A proline in a loop of bacterial aspartate 1-decarboxylase lies under several side chains of the 112-residue nanobody examined here. All structures and binding effects below are model predictions, not experimental findings.

Target sequence: MLFQILKSKIHRALVTDANVDYEGSVTLDLDLMEAAGLMTHEMVHIWDVTTGDRLYTYVMLPAPRGSGTVCINGSAAHRIKKGHIVILTSFVNLTLEEYKTHKAKKVLVDKNNKIVKVKEE

Starting nanobody: EVQLVESGGGLVQAGGSLRLSCVASGISSFKYGGAWYRQPPGNERDWVATILLGMLFYADSVKGRFTVSRDNAKNTLYLQMNSLEPEDTATYYCWDYLRDIWGQGTLVTVSS

Backbone model:
């Protein structure tokens, strides 16, 4: 039996750009991807703190380290706009045995999307 | 097999300009983007500029002087280098984001 368990979240990141004309996805600073254990093409949920909207998409090829990039691409940009605050979350399917040693990564960022702290719980 | 070929390098005086080109053989390699890196003599390869989707990113040392662009119809990535300094002397490499492949490089030498 597999349970869908929180793998990681990036807490209250600033949306730095949103473009309806780009291929549907989210583009993230490579530092954020690595801290959250996110891979290119991995499914990610985006919870918009500013509006209450929720959607899911996939992670695009990484933006350069230190760029602070959180860019909403494609149709999601009709809902999630530049300047919004979002939570990005990912999930993993675990057995109960795997769950016993699992720790989710919670990435805290500043107003420029620079990593302040990574908690494992 | 996809190959990347850089060109446009050479010897230029400080303050000068060069335009580098990187042509990809085969299927459009720069569809989502590409990057330029450089390796100064005796040093590690350093990031210079990236185009990803429509977004442009530059290392601090080249901001305002270098411009990255692409022409998808020609499978070509460009680097326009203006106001060149001796510190810009390096072998310049292009990189295909999607395939994670490198060109063989083109040497740029900036004389003082």
């Amino acid at each position: 039996m597999l349970f869908q368990i929180l793998k990681s979240k990036i807490h209250r990141a600033l949306v730095t750009d949103a473009n309806v004309d780009y291929e549907g996805s989210v583009t993230l600073d490579l530092d954020l991807m690595e801290a959250a254990g996110l891979m290119t093409h991995e499914m990610v949920h985006i919870w918009d703190v500013t509006t209450g909207d929720r959607l899911y998409t996939y992670v695009m090829l990484p933006a350069p380290r230190g760029s602070g990039t959180v860019c909403i691409n494609g149709s999601a940009a009709h809902r999630i706009k530049k300047g919004h605050i979002v939570i990005l979350t990912s999930f993993v399917n675990l057995t109960l045995e795997e769950y016993k040693t699992h720790k989710a990564k919670k990435v805290l960022v500043d107003k420029n999307n620079k990593i302040v702290k990574v908690k494992e719980e | 097999e996809v190959q990347l070929v850089e060109s446009g390098g050479g010897l230029v005086q400080a303050g000068g300009s060069l335009r580098l080109s990187c042509v990809a053989s085969g299927i459009s390699s720069f569809k989502y983007g590409g990057a330029w890196y450089r390796q100064p003599p005796g040093n590690e390869r350093d990031w210079v500029a990236t185009i990803l989707l429509g977004m442009l990113f530059y290392a601090d040392s080249v901001k305002g002087r270098f411009t990255v662009s692409r022409d998808n119809a020609k499978n070509t990535l460009y680097l326009q280098m203006n106001s060149l300094e001796p510190e810009d002397t390096a072998t310049y490499y292009c990189w295909d984001y999607l395939r994670d492949i490198w060109g063989q490089g083109t040497l740029v030498t900036v004389s003082s």

Numbering is sequential along each chain rather than by an antibody scheme. The proline is target P64, in a loop that includes L61, P62, A63 and S67. Another target loop carries Y22, and neighboring strands supply T27 and C71. Every substitution is in the binder, and each mutant is compared with the parent sequence, the best design up to that point.

## Mutant 1

Y32D, L53G and L98D alter all three binder CDR loops. Y32 hydrogen-bonds to target E23 and packs against E23, M60 and L61; L53 rests on target Y22 and M60; L98 grazes target L61. In the model, the combination appears to compromise binding severely. No reliable pose emerges, so the new contacts are unknown. Removing nonpolar cover from target M60 may contribute.

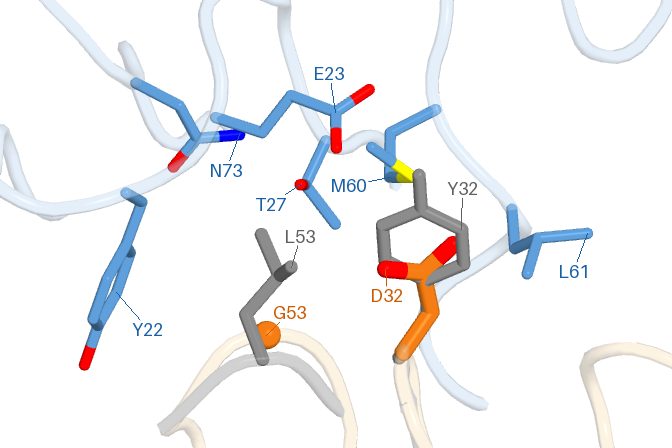
Y32D and L53G overlaid on the earlier pose near target Y22, E23, M60 and L61, with old side chains gray, new ones orange and target residues blue. Dashes in these pictures mark polar contacts in a single prediction; the text follows the consensus of the predictions, so the two can differ.

## Mutant 2

Y32L and Y97V replace two tyrosines: Y32, beside target E23, and Y97, which lies against target L61 and P62 and hydrogen-bonds to the P62 backbone. Placed in the parent sequence, they shift predicted binding very unfavorably. The binder's placement becomes uncertain. Neither new side chain can hydrogen-bond, and valine probably falls short of the target loop.

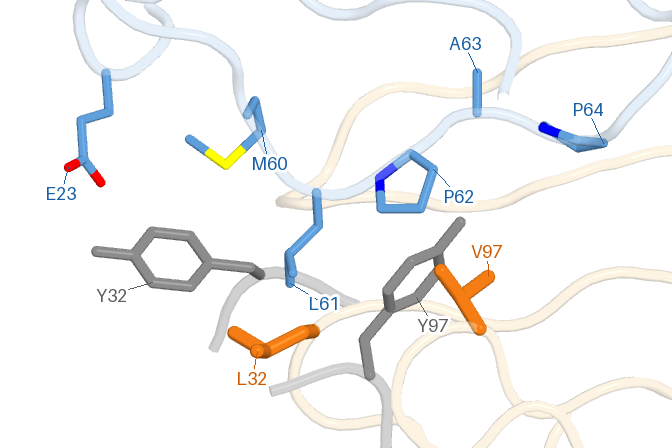
Y32L and Y97V with target E23 and M60 through P64.

## Mutant 3

L52R, L53N and L98D make three leucines polar. L52 contacts target L61 and A63, L53 contacts target Y22 and M60, and L98 brushes target L61. For predicted binding, the set is highly detrimental. The model settles on no pose, plausibly because polar groups must shed water to sit on this largely nonpolar patch.

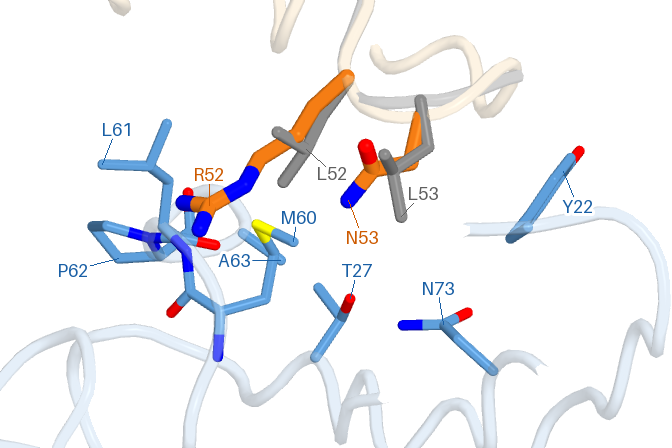
L52R and L53N overlaid on the earlier pose near target Y22, M60, L61 and A63.

## Mutant 4

Y32P and L52R change two residues that both touch target L61. The model indicates that they greatly weaken the interface. No dependable complex results. Proline may distort CDR1, or arginine may fit poorly between target L61 and A63; the mutant cannot distinguish these explanations.

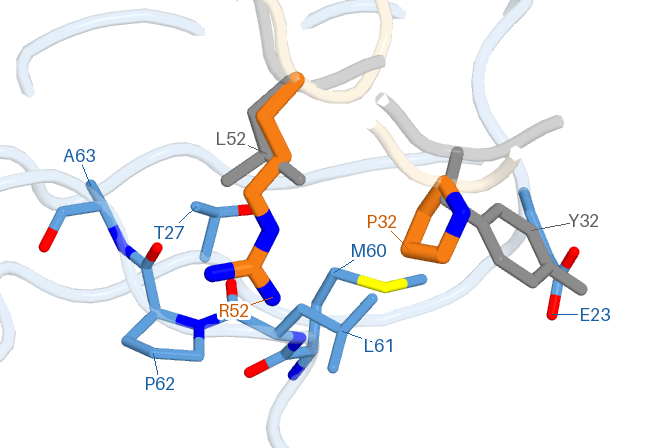
L52R and Y32P overlaid on the earlier pose near target E23, M60, L61 and A63.

## Mutant 5

T50I, L53F and F57Y all fall in CDR2. T50 meets target P64, L53 meets target Y22 and M60, and F57 spans target A63, P64 and S67. By the calculation, the substitutions appear to undermine binding badly. The pose is unresolved. Each adds bulk, so crowding is possible despite the fairly conservative chemistry.

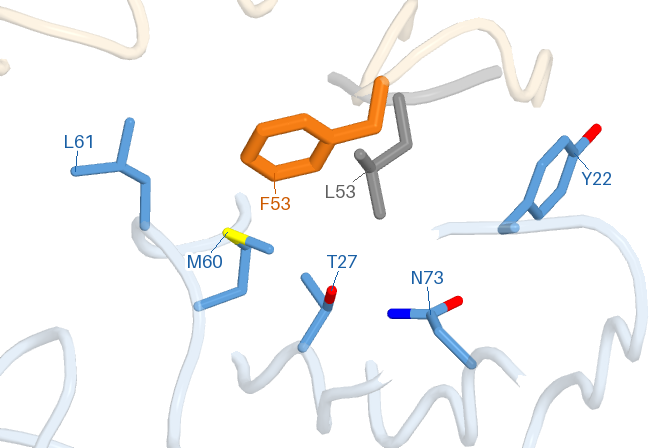
L53F with target Y22, T27, M60, L61 and N73.

## Mutant 6

T50I is paired with G54D. T50 sits against target P64, while G54 only skims target Y22. In the parent sequence, the pair moves computed binding sharply downward. No trustworthy pose remains. Both mutants carrying T50I fare poorly, suggesting limited room beside the proline, although neither tests it alone.

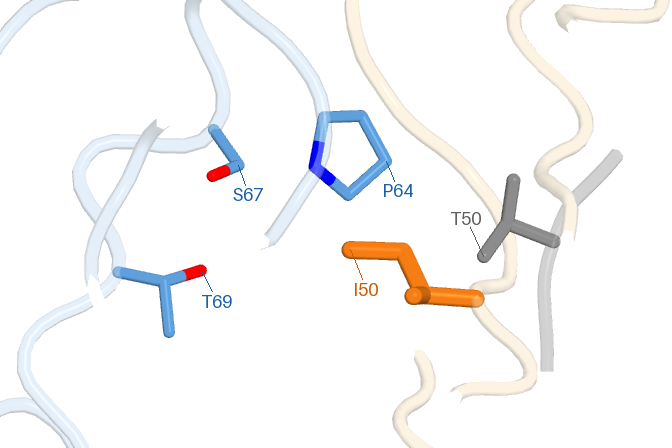
T50I with target P64, S67 and T69.

## Mutant 7

S28T, F57L and L98D are combined. S28 has no persistent target contact, F57 covers target A63, P64 and S67, and L98 lies at the edge of target L61. As far as predicted binding goes, the combination is very harmful. The model cannot place the binder with confidence. Leucine may cover the loop less well than a ring in the starting orientation.

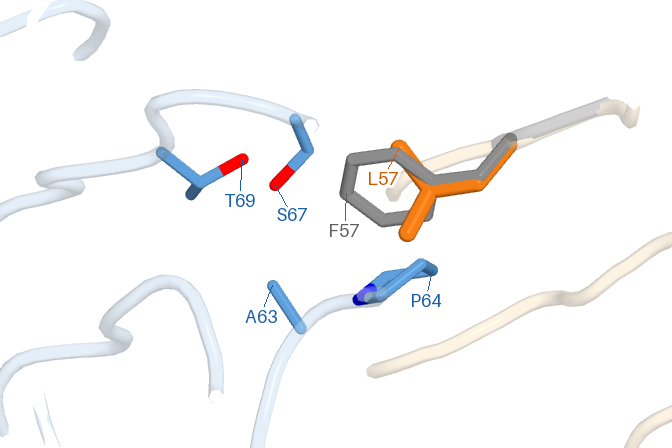
F57L overlaid on the earlier pose near target A63, P64, S67 and T69.

## Mutant 8

L52Y enlarges the residue touching target L61 and A63, while M55S shortens the one reaching target T27 and C71. The model gives a much weaker interface. The binding geometry is undefined. Serine probably cannot reach the strands as methionine does, and tyrosine may crowd the loop.

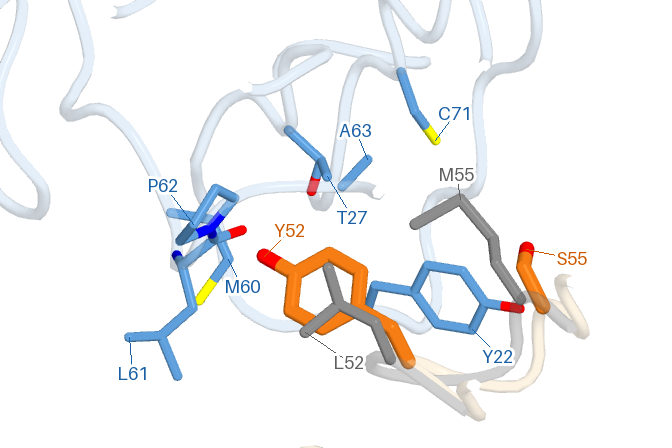
L52Y and M55S overlaid on the earlier pose near target T27, L61, A63 and C71.

## Mutant 9

L52R and L98F replace one leucine packed against target L61 and A63 and another only lightly touching L61. In the prediction, they appear to impair binding heavily. No convincing pose is found. Every mutant with L52R has fared similarly, consistent with a poor setting for a long charged side chain, though other substitutions always accompany it.

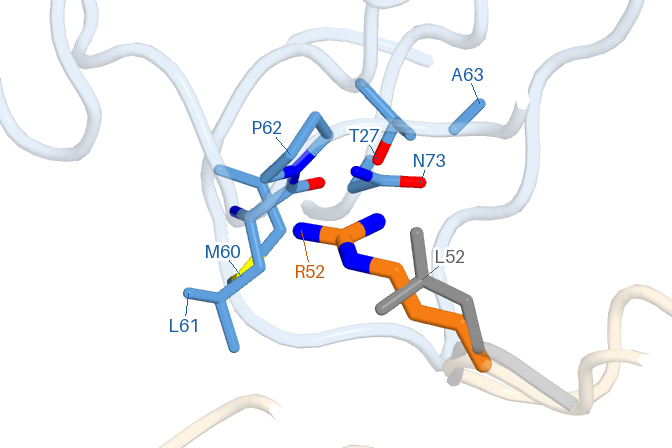
L52R overlaid on the earlier pose near target M60, L61, P62 and A63.

## Mutant 10

Y32F, Y97K and L98F surround target L61. The original Y32 also hydrogen-bonds to target E23, and Y97 to the target P62 backbone. Introduced into the parent sequence, they shift predicted binding far in the unfavorable direction. The pose is uncertain. Both tyrosine hydroxyls disappear, and flexible lysine may be a poor replacement for a ring against the loop.

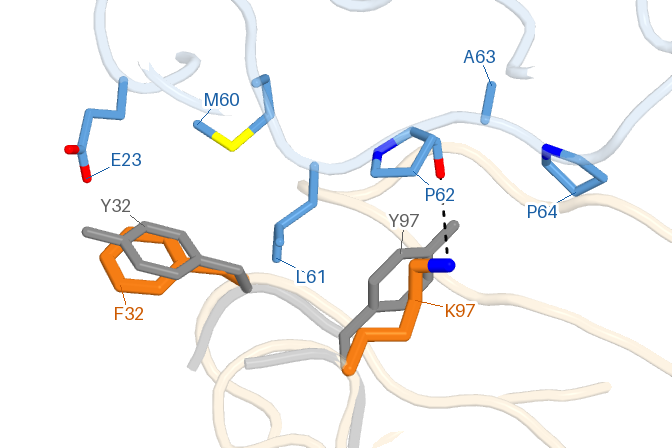
Y32F and Y97K with target E23 and M60 through P64.

## Mutant 11

G54N and Y97R change the glycine bordering target Y22 and the tyrosine lying on target L61 and P62. For computed binding, the pair is strongly detrimental. No reliable arrangement emerges. Arginine can donate hydrogen bonds, but may not reproduce tyrosine's shape and reach.

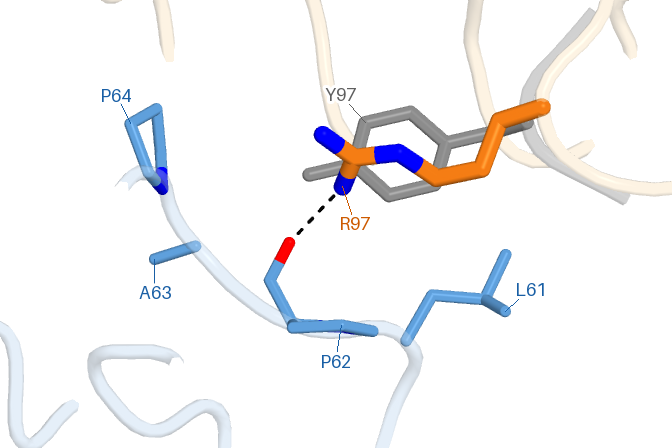
Y97R with target L61 through P64.

## Mutant 12

Y32D, L52H and M55Y alter residues contacting, respectively, target E23, M60 and L61; target L61 and A63; and target T27 and C71. The model reports a substantially weakened interface. It offers no dependable pose. Aspartate could repel target E23, while the new rings may fit less readily than leucine and methionine.

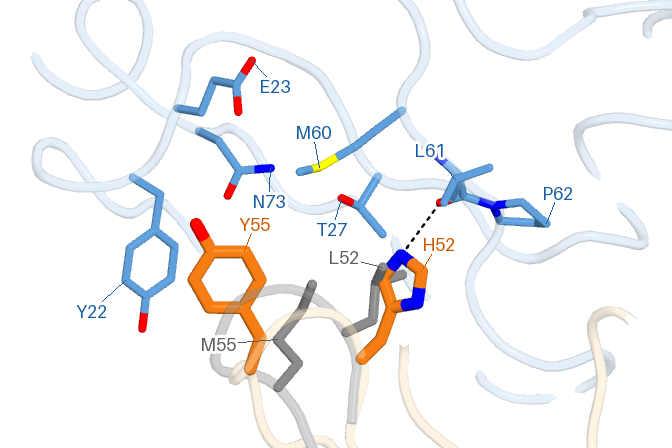
L52H and M55Y with target Y22, T27, M60, L61 and N73.

## Mutant 13

G54K and F57W enlarge the glycine at the edge of target Y22 and the phenylalanine over target A63, P64 and S67. According to the model, they appear to boost binding, and this mutant becomes the parent sequence.

K54 now packs against target Y22, while W57 keeps target A63 and P64 but not S67. Binder S29 gains target L61, and binder L52 trades target A63 for M60. Binder Y97 gains target L30, losing its L61 contact and its hydrogen bond to P62. Lysine's aliphatic stem against the tyrosine ring and tryptophan's broad face on the proline are both plausible benefits, but neither is isolated.

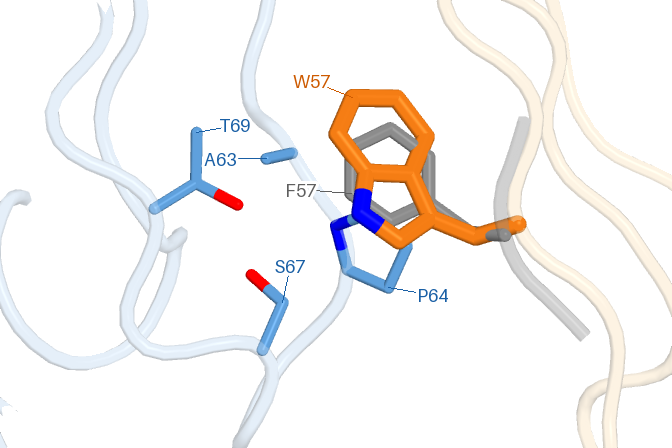
F57W with target A63, P64, S67 and T69.

## Mutant 14

Y32L and W57L put leucine in place of two aromatics, Y32 at target E23, M60 and L61, and W57 at target A63 and P64. In the new parent sequence, they shift predicted binding very unfavorably. The binder has no well-defined placement. The smaller side chains may leave this orientation with too little support.

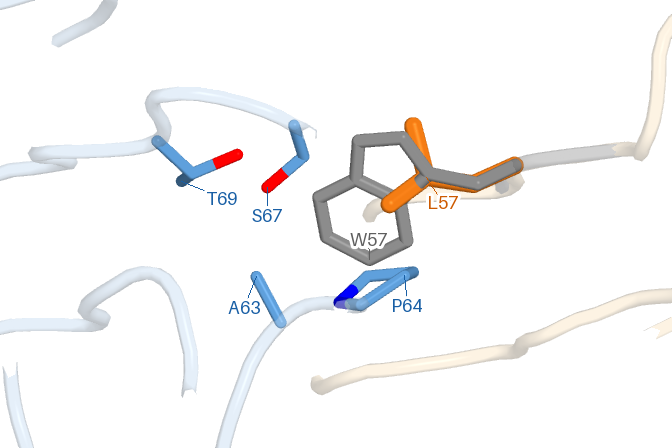
W57L overlaid on the earlier pose near target A63, P64, S67 and T69.

## Mutant 15

L53G removes the side chain on target Y22 and M60, and W57Y changes the ring on target A63 and P64. With respect to predicted binding, the pair is severely detrimental. The pose is again unresolved. Glycine probably leaves a gap and loosens CDR2, although the tyrosine could also contribute.

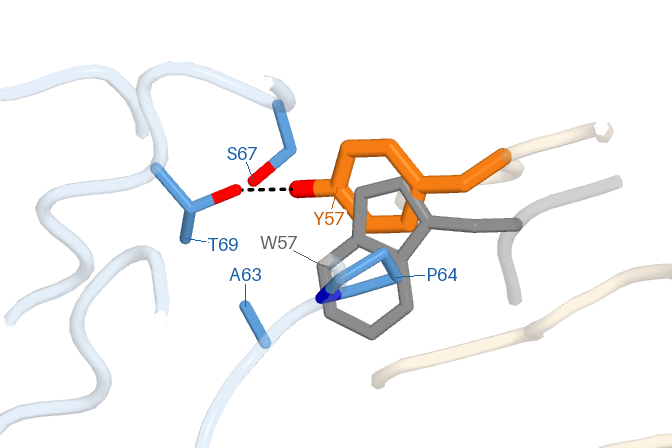
W57Y with target A63, P64, S67 and T69.

## Mutant 16

Y32L and W57L return, together with L98D. In the parent sequence, Y32 contacts target E23, M60 and L61, W57 contacts target A63 and P64, and L98 packs against target T40. The model indicates a stronger interface, and all three substitutions are carried forward.

The binder shifts on the target. L32 only grazes target L61, L57 moves to target D17, and D98 has no lasting contact. Binder Y37 gains a hydrogen bond to the target R65 backbone, and the binder L56 backbone gains one to target Y22. Binder W47 moves from target P64 to S67, while binder S29 and L52 release target L61 and M60, respectively.

Only L98D separates this design from mutant 14, so it makes the difference in this background. Its contacts do not explain why, though removing the leucine from target T40 may permit the new orientation. The effect appears to depend on context, since mutant 7 also carries L57 and D98 and fares poorly.

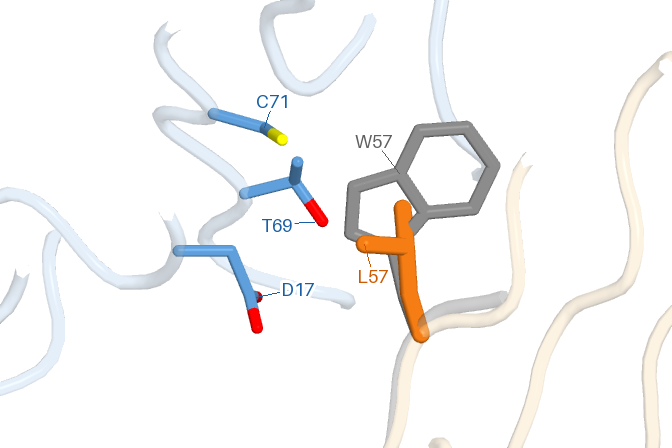
W57L, with the old binder overlaid on the new pose, near target D17, T69 and C71.

## Mutant 17

L53F, L56V and Y97D are tested in the shifted pose. Here L53 rests on target L61, the L56 backbone hydrogen-bonds to target Y22, and Y97 again hydrogen-bonds to the target P62 backbone. In the model, they appear to compromise binding severely. No credible pose persists. Aspartate is probably too short to replace the tyrosine's bond, and the other two substitutions may disturb CDR2.

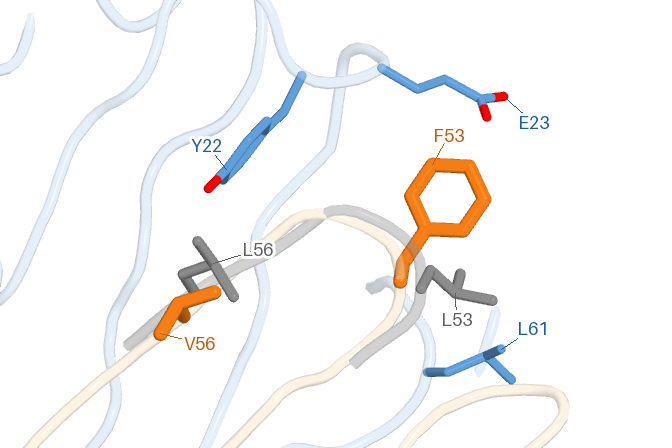
L53F and L56V with target Y22, E23 and L61.

## Final design

Mutant 16 is the best design overall. It differs from the start by Y32L, G54K, F57L and L98D, has a confidently modelled interface, and is predicted to bind far better.

Final sequence: EVQLVESGGGLVQAGGSLRLSCVASGISSFKLGGAWYRQPPGNERDWVATILLKMLLYADSVKGRFTVSRDNAKNTLYLQMNSLEPEDTATYYCWDYDRDIWGQGTLVTVSS

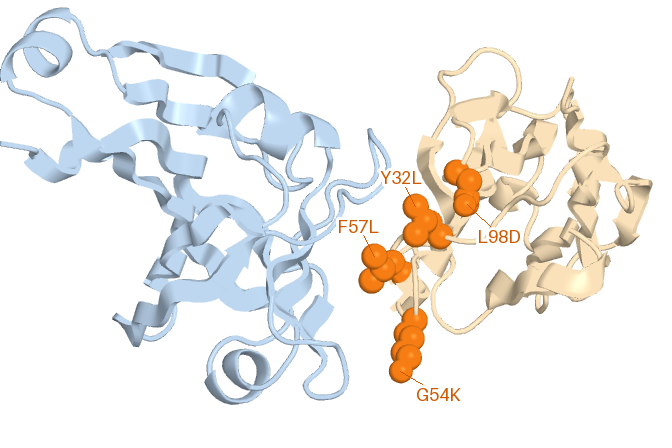
The final complex, with the target pale blue, the binder pale orange and side chains that differ from the start as orange spheres.

## What the target favors

The predictions favor close packing along the target loop: binder L53 on L61, compact T50 and aromatic W95 on P64, and W47 on S67. Tyrosines at binder positions 37 and 97 supply hydrogen bonds to the target backbone at R65 and P62. Flexible, nonpolar binder M55 covers target Y22 and T27, supported by the L56 backbone bond to Y22. Binder L57 rests on target D17. Binder D60 and K63 form salt bridges with target K82 and D17, respectively, although K63 also lies near the like charge of K82.

The predictions disfavor mutants that replace binder T50, L52, L53, M55 or Y97, particularly by adding charge, adding bulk or removing a packed side chain. Because these substitutions always come in combination, the individual preferences remain inferences. Binder positions 32, 54, 57 and 98 can change, but the predictions favor keeping L32, K54, L57 and D98 as a set, since the two leucines are favorable only in the mutant that also carries both K54 and D98.